# Reading a nanobody interface with LSm8

The starting design is a 119-residue nanobody that has no well-defined seat on its target in the models. That target is U6 snRNA-associated Sm-like protein LSm8 from Basidiomycota. All structures and binding effects here are computed, and none has been tested in the laboratory.

Target sequence: MSSLQGYVDRKVLLVLQDGRAIVGTLVGFDQRSNVVLSDSVERIYSTDEGVEEVPLGLYLVKGDMIVLIGEMDAAADSATDLSTIRAEPLPAIRY

Starting binder: ELQLVESGGGLVQAGGSLTVSCAASGFTFSDVDMGWSRQAPGKERELVAAILSSGVAEYADTVKGRFTISRDNAKNTLYLQMNSLKPEDTAMYYCAKADEDYDHKFDYWGQGTQVTVSG

Predicted structure:
């Protein structure tokens, strides 16, 4: 299992149990894998419009809600025009 | 009954310091992530500092280096030490408790304490 320490000060994508996608800089975590993100946004996908980014700022995510965490490739992400992306929102992923 | 009671606000000159505190009851304080949010007139509420139950503290960029969040689990009390205050810090400051149920954000807060920075 990878340690969250390796993500500190990295831009990450979190996928949550309710299907939300949160992008932000991981600035802290605890033994329960609760994490704090800075400069965070929720990315909202739809079939009809481009990706909406809703600013969250400093944001706490409880560890039991995190399904997936991964480091963002900043160059690839910057090159992606979110206004052109169409996708179904993720459903609730875990019970 | 869950209660969060903020105190310590007041009027302070720019460059000054102030500590606000929050007395908490109705839950196991030591198990809960806590934070301070603020709301200036006409602005949305923003989380400026968070402290996890582990003691890990993090800050919004606008206050980092100037504000210090801390907790005293024996007294069920949360603190925010604010230094080098600026007029932009003028806001109602709210003690915030992390939601344990499903939306994973700071949804519970008290009545607030006003901090006004002049100059």
């Amino acid at each position: 299992m990878s340690s969250l320490q390796g993500y500190v000060d990295r831009k990450v994508l979190l996928v949550l149990q309710d299907g939300r996608a949160i992008v932000g800089t991981l600035v802290g975590f605890d033994q329960r894998s609760n994490v704090v993100l800075s400069d965070s946004v929720e990315r909202i996908y739809s079939t009809d419009e481009g990706v909406e980014e809703v600013p969250l700022g400093l944001y706490l995510v409880k560890g039991d809600m995190i399904v997936l965490i991964g480091e963002m490739d900043a160059a690839a992400d910057s090159a992606t025009d979110l206004s052109t992306i169409r996708a179904e929102p993720l459903p609730a992923i875990r019970y | 009954e869950l209660q969060l009671v903020e105190s310590g606000g007041g009027l302070v000159q720019a460059g000054g310091s102030l500590t606000v505190s929050c007395a908490a009851s109705g839950f196991t304080f030591s198990d809960v992530d806590m934070g301070w949010s603020r709301q200036a007139p006409g602005k949305e509420r923003e989380l400026v500092a968070a402290i996890l139950s582990s003691g890990v503290a993090e800050y919004a960029d606008t206050v980092k280096g100037r504000f210090t969040i801390s907790r005293d689990n024996a007294k069920n009390t949360l603190y925010l030490q604010m230094n080098s205050l600026k007029p932009e810090d003028t806001a109602m400051y709210y003690c915030a408790k992390a939601d344990e149920d499903y939306d994973h954000k700071f949804d519970y807060w008290g009545q607030g304490t006003q901090v006004t920075v002049s100059g």

Residues are numbered sequentially along each chain, without an antibody numbering scheme. Each variant is built from and compared with the reference, the best design so far.

## 1. L52M

What happens when binder Leu52, in CDR2, becomes methionine?

Prediction: L52M comes out about level, and the starting design remains the reference. Neither version has a reliable placement, but methionine plausibly stands in for leucine because it is nonpolar and similar in size.

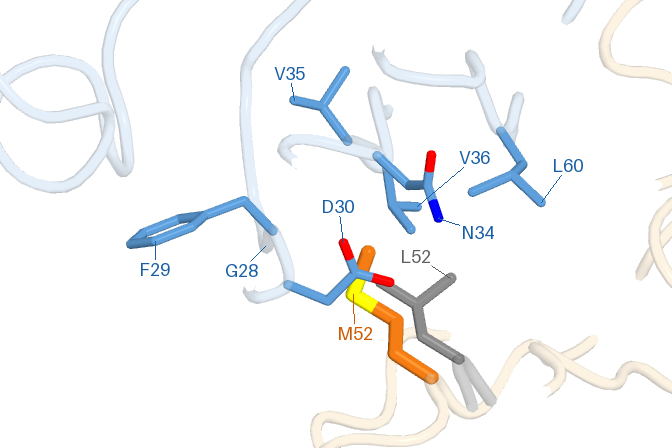
L52M is shown near target Phe29, Asp30, Val36 and Leu60, with the old side chain gray, the new one orange and target residues blue. In every panel, a dashed line is a polar contact in that particular model; the text counts only contacts that most of the models share.

## 2. L52P and S54G

How does CDR2 respond to proline for Leu52 together with glycine for Ser54?

Prediction: The pair is predicted to be harmful. Proline restricts the backbone, while glycine loosens it and removes a hydroxyl. Either could disturb the loop, but their effects cannot be separated, and the docking stays uncertain.

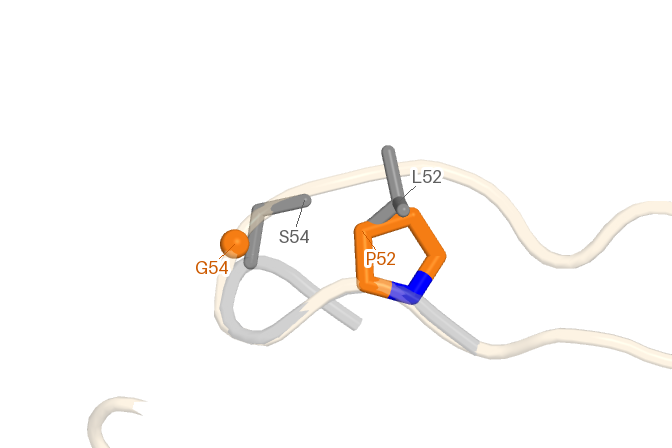
L52P and S54G are shown with the old binder overlaid on the new pose and no target residue near enough to draw.

## 3. L52N

What follows from replacing binder Leu52 with asparagine?

Prediction: L52N comes out behind. Asparagine roughly keeps leucine's shape but ends in a polar amide. With no dependable contacts to inspect, a preference for nonpolar character is only an inference.

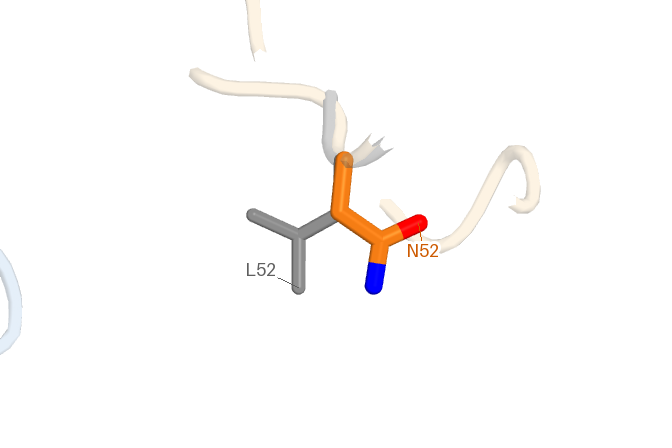
L52N is shown with the old binder overlaid on the new pose and no target residue within drawing range.

## 4. L52I

How does isoleucine compare with its isomer, leucine, at binder position 52?

Prediction: L52I is predicted to be harmful. Isoleucine is also nonpolar but branches closer to the backbone, so shape may matter too. The placement is too uncertain to confirm this.

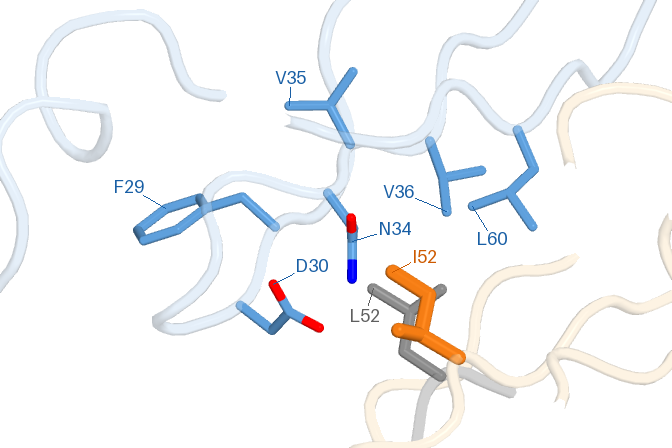
L52I is shown near target Phe29, Asp30, Val36 and Leu60.

## 5. L52E

What does glutamate do in place of binder Leu52?

Prediction: L52E falls behind the reference, again without a settled pose. A carboxylate is costly to remove from water, which could count against it if this position becomes buried.

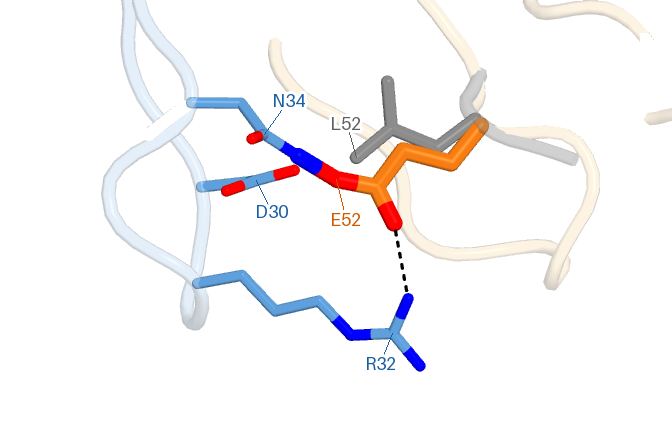
L52E is shown near target Asp30, Arg32 and Asn34, with the old binder overlaid on the new pose.

## 6. D103P

How does the binder fare with proline for Asp103 in CDR3?

Prediction: D103P is predicted to be harmful. It removes a negative charge and a backbone hydrogen-bond donor while stiffening the loop. The backbone restriction may be responsible, though no reliable contacts support an explanation.

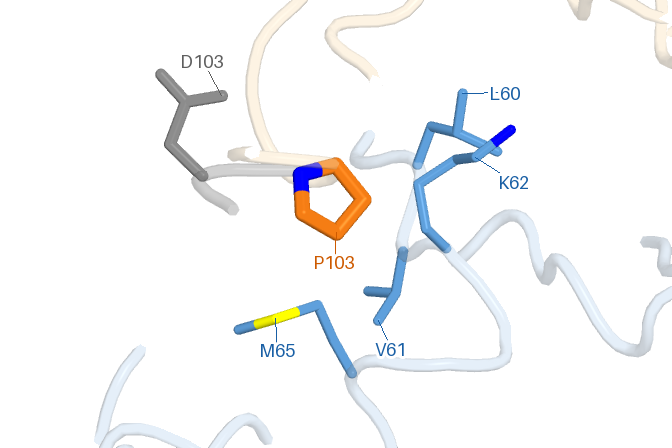
D103P is shown near target Leu60, Val61, Lys62 and Met65, with the old binder overlaid on the new pose.

## 7. L52P and Y102F

What results from combining proline for CDR2 Leu52 with phenylalanine for CDR3 Tyr102?

Prediction: This variant comes out behind, its placement unresolved. Y102F removes only a hydroxyl, whereas L52P alters both side chain and backbone. Proline is the likelier cause, appearing in two losing pairs, but it is never tested alone.

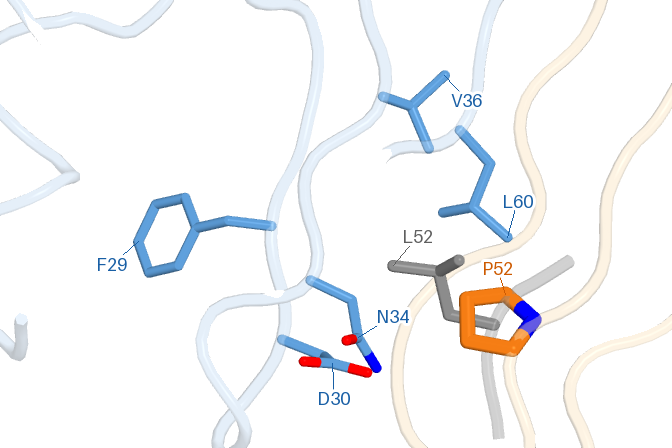
L52P is shown near target Phe29, Asp30, Asn34, Val36 and Leu60.

## 8. F106W

What is the effect of enlarging CDR3 Phe106 to tryptophan?

Prediction: F106W is predicted to be harmless, but brings no clear gain and is not kept. Either aromatic ring seems acceptable in this background, although neither gives a well-defined complex.

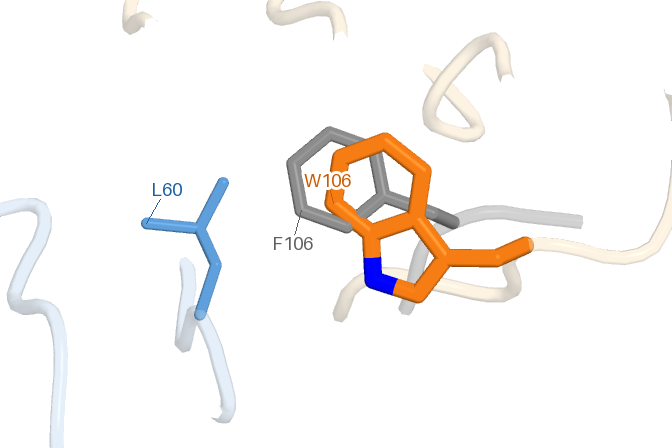
F106W is shown beside target Leu60.

## 9. L52H

How does histidine perform in place of binder Leu52?

Prediction: L52H comes out behind, and the docking remains doubtful. A flat, polar ring is presumably a poor substitute for leucine. Of these replacements, only flexible, nonpolar methionine keeps pace.

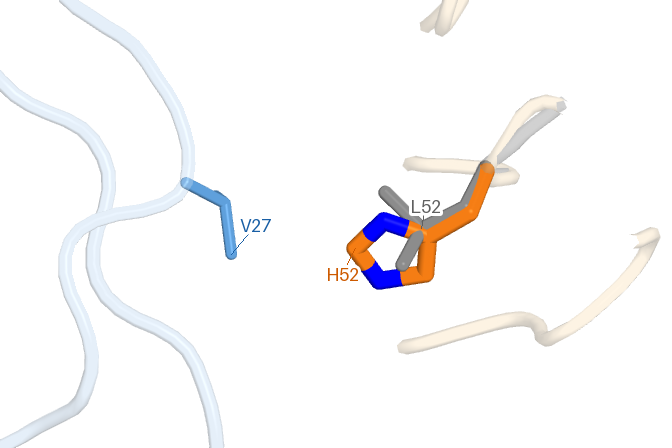
L52H is shown near target Val27, with the old binder overlaid on the new pose.

## 10. H104Y

What happens when CDR3 His104 becomes tyrosine?

Prediction: H104Y makes little difference, so the reference stands. One bulky ring replaces another, and the binder still lacks a definite position on the target.

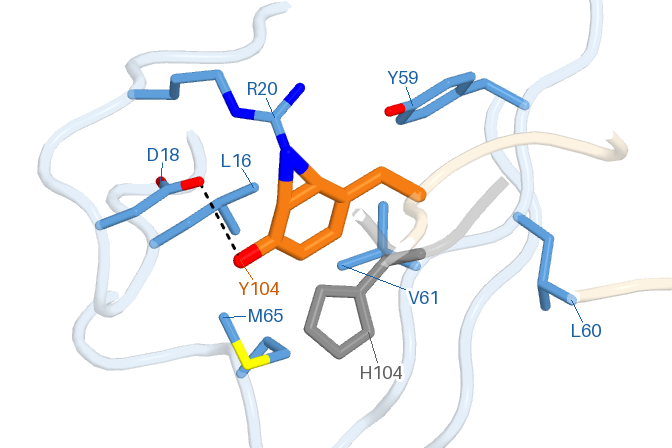
H104Y is shown near target Asp18, Arg20, Tyr59, Leu60 and Met65.

## 11. A50W

What follows when CDR2 Ala50 becomes tryptophan?

Prediction: A50W is predicted to be harmful. Swapping a methyl group for a large indole could crowd the binding face, but neither pose is trustworthy enough to locate a clash.

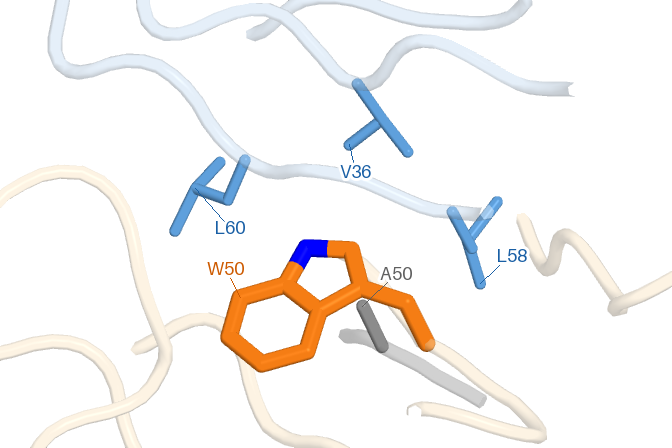
A50W is shown near target Val36, Leu58 and Leu60.

## 12. H104G

What happens when CDR3 His104 becomes glycine?

Prediction: H104G comes out far ahead and becomes the reference. The previously unsettled binder now takes a defined position, with Gly104 only grazing target Leu60 and Lys62.

Such light contact hardly explains so large a gain. Since histidine and tyrosine perform alike, a reasonable inference is that a ring here obstructs docking, or that glycine allows a backbone turn that brings neighboring residues onto the target.

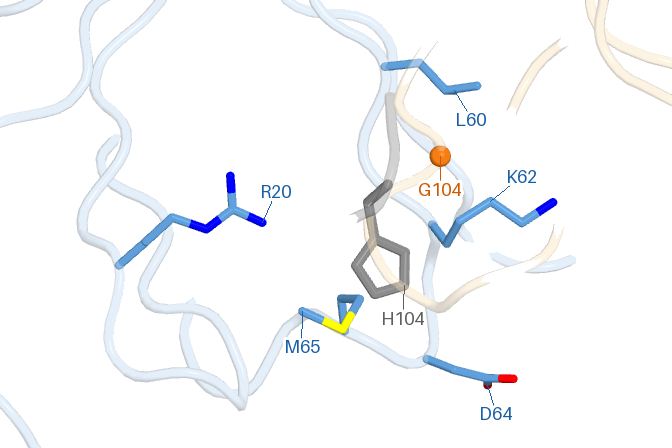
H104G is shown near target Arg20, Leu60, Lys62, Asp64 and Met65.

## 13. Y102A

With Gly104 in place, what does alanine do as a replacement for CDR3 Tyr102?

Prediction: Y102A comes out behind. Tyrosine brushes target Lys62 and Met65, whereas alanine makes no lasting contact. Those touches are slight, so the cost may also involve the conformation of the loop.

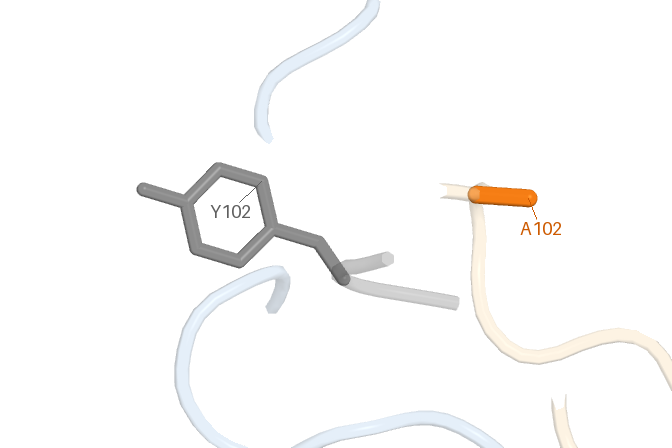
Y102A is shown with the old binder overlaid on the new pose and no target residue near enough to draw.

## 14. D103S

How does serine compare with Asp103 in CDR3?

Prediction: D103S is predicted to be harmless, and the reference is unchanged. Aspartate rests against target Arg20 and Met65 and forms a salt bridge with Arg20. Serine only skims Arg20, Tyr59 and Leu60. However, binder Lys105 also ceases to sit near Arg20, so relief of that repulsion may offset the lost bridge.

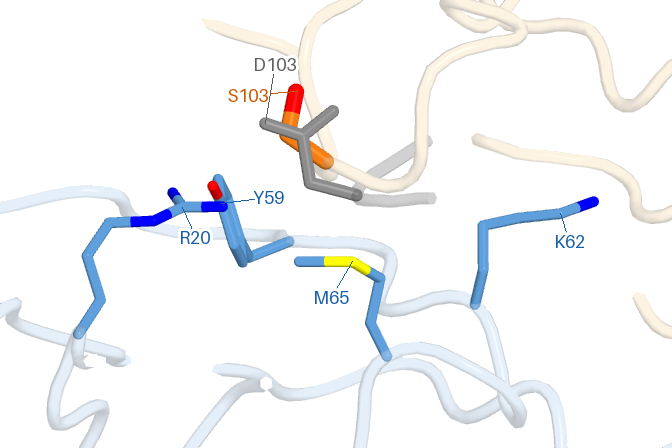
D103S is shown near target Arg20, Tyr59, Lys62 and Met65.

## 15. A50V and Y102N

What results from valine for CDR2 Ala50 together with asparagine for CDR3 Tyr102?

Prediction: The pair is predicted to be helpful, and both changes join Gly104 in the reference. Ala50 just reaches target Leu58, while valine nestles against Val36 and Leu58. Asn102 gives up tyrosine's light contacts with target Lys62 and Met65, and binder Asp103 stops packing against target Arg20.

Valine may fill nonpolar space for which tryptophan is too large. Asparagine makes no stable target contact but could influence the loop differently from alanine, so neither change can take sole credit.

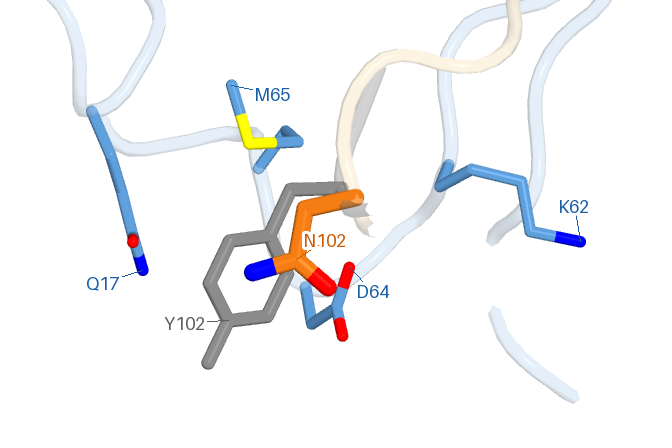
Y102N is shown near target Gln17, Lys62, Asp64 and Met65.

## 16. E58S

What is the effect of replacing CDR2 Glu58 with serine?

Prediction: E58S comes out ahead and is carried forward. Glutamate lies against target Val27, Gly28 and Val36, while serine retains only Val36. Nearby, binder Val56 gains contact with target Phe29, and binder Val50 loses its packing against Val36.

These uncharged strand residues offer a carboxylate little compensation for leaving water. A small, neutral side chain probably fits more easily and lets CDR2 settle.

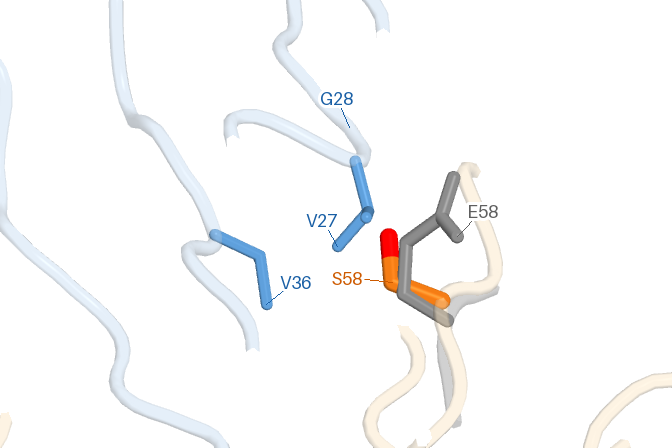
E58S is shown beside target Val27, Gly28 and Val36.

## 17. S58F

How does the binder fare when Ser58 becomes phenylalanine?

Prediction: S58F comes out far behind. The ring reaches target Val27 and Gly28 as well as Val36, but the binder shifts. Its Asp33 loses the salt bridge to target Lys62 and approaches the like-charged target Asp30. Binder Leu52 leaves target Leu60, and binder Ser54 loses its hydrogen bond to Asp30.

A new backbone hydrogen bond between binder Asp99 and target Lys62 apparently cannot compensate. Bulk at position 58 seems to add local contact at the expense of the wider interface.

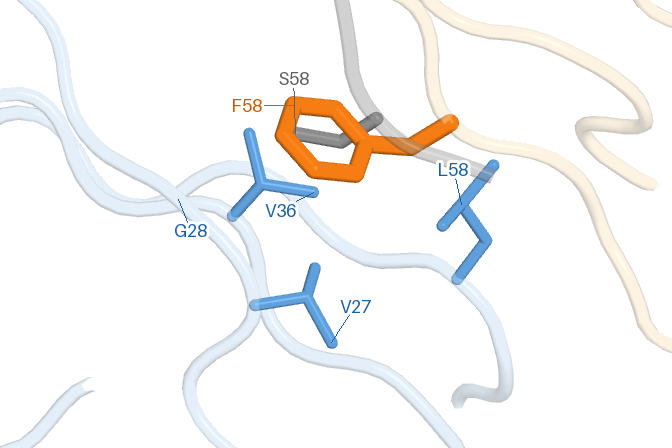
S58F is shown near target Val27, Gly28, Val36 and Leu58.

## 18. Y59L

What does leucine do in place of CDR2 Tyr59?

Prediction: Y59L is predicted to be harmful. Tyrosine lightly meets target Val27, Ser38 and Leu58, while leucine grazes only Leu58, which binder Ala60 now also contacts. Farther away, binder Glu100 loses its salt bridge to target Lys62, although binder Lys105 escapes its closeness to target Arg20. The tyrosine may therefore help orient the binder despite its faint contacts.

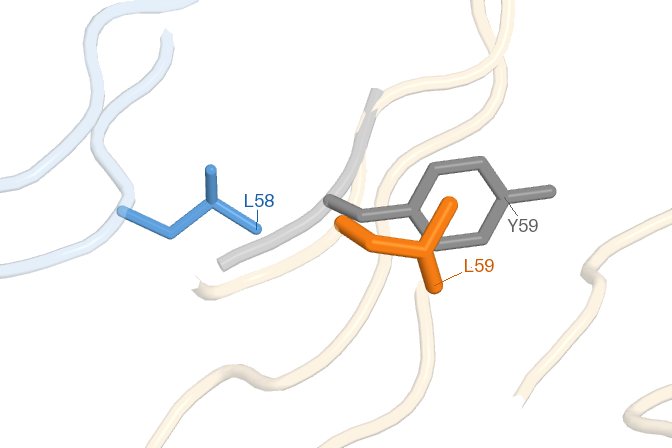
Y59L is shown beside target Leu58.

## 19. S54I and D103G

What follows from isoleucine for CDR2 Ser54 together with glycine for CDR3 Asp103?

Prediction: The pair comes out behind. Ile54 touches target Asp30 and Gln31 but lacks serine's hydrogen bond to Asp30. Gly103 gives up packing against target Met65, removes a like charge near target Asp18 and forms a backbone-to-backbone hydrogen bond with target Lys62.

Elsewhere, binder Leu52 trades target Leu60 for Phe29, which binder Val56 releases. Binder Val50 regains target Val36, and binder Ser58 hydrogen-bonds to the backbone of target Val27. The losses presumably outweigh the gains, but neither change is isolated.

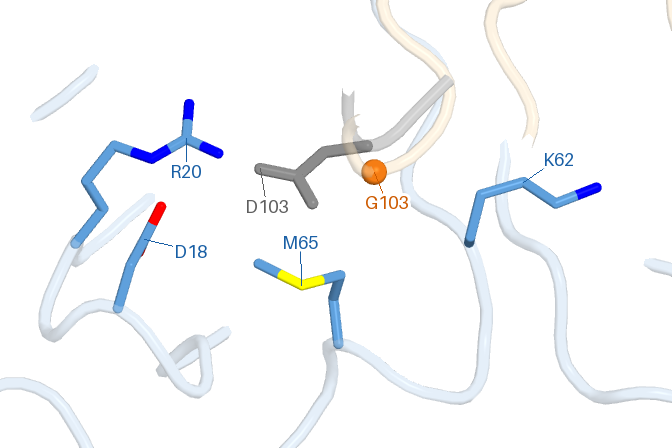
D103G is shown near target Asp18, Arg20, Lys62 and Met65.

## What LSm8 wants from a binder

The best design carries A50V, E58S, Y102N and H104G. It comes out far ahead of the start in the prediction, with a confidently modeled interface.

Final binder: ELQLVESGGGLVQAGGSLTVSCAASGFTFSDVDMGWSRQAPGKERELVAVILSSGVASYADTVKGRFTISRDNAKNTLYLQMNSLKPEDTAMYYCAKADEDNDGKFDYWGQGTQVTVSG

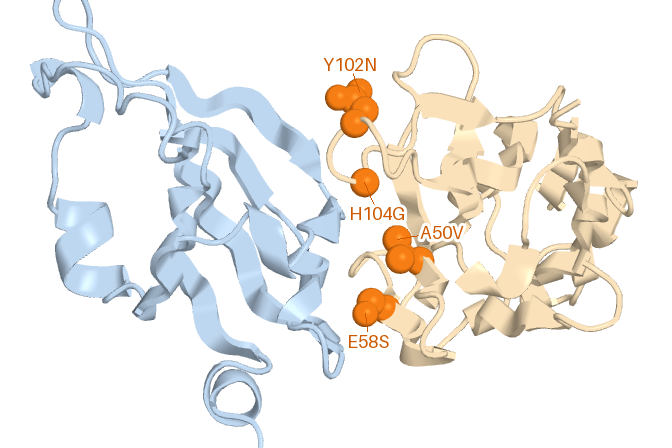
The final complex shows the target in pale blue and the binder in pale orange, with side chains that differ from the start as orange spheres.

The predictions favor nonpolar side chains covering target Phe29, Val36, Leu58 and Leu60. Binder Leu47 and Val50 meet Leu58, Leu52 spans Asp30, Val36 and Leu60, Val56 covers Phe29, and Phe106 rests on Leu60. In the starting background, methionine at 52 and tryptophan at 106 are tolerated.

Around this patch, the models favor matched polar partners: acidic binder Asp33 and Glu100 pair with target Lys62, and the small hydroxyl side chain of binder Ser54 bonds to target Asp30. The match is imperfect, since binder Asp103, which contacts target Met65, lies near target Asp18, and binder Lys105 lies near target Arg20.

Small residues are favored at two binder positions: glycine at 104 and serine at 58. The predictions argue against large rings at 50 or 58, polar or beta-branched residues at 52, proline at 103 and leucine for Tyr59. Overall, they favor side chains that let the nonpolar patch and its surrounding polar contacts engage together.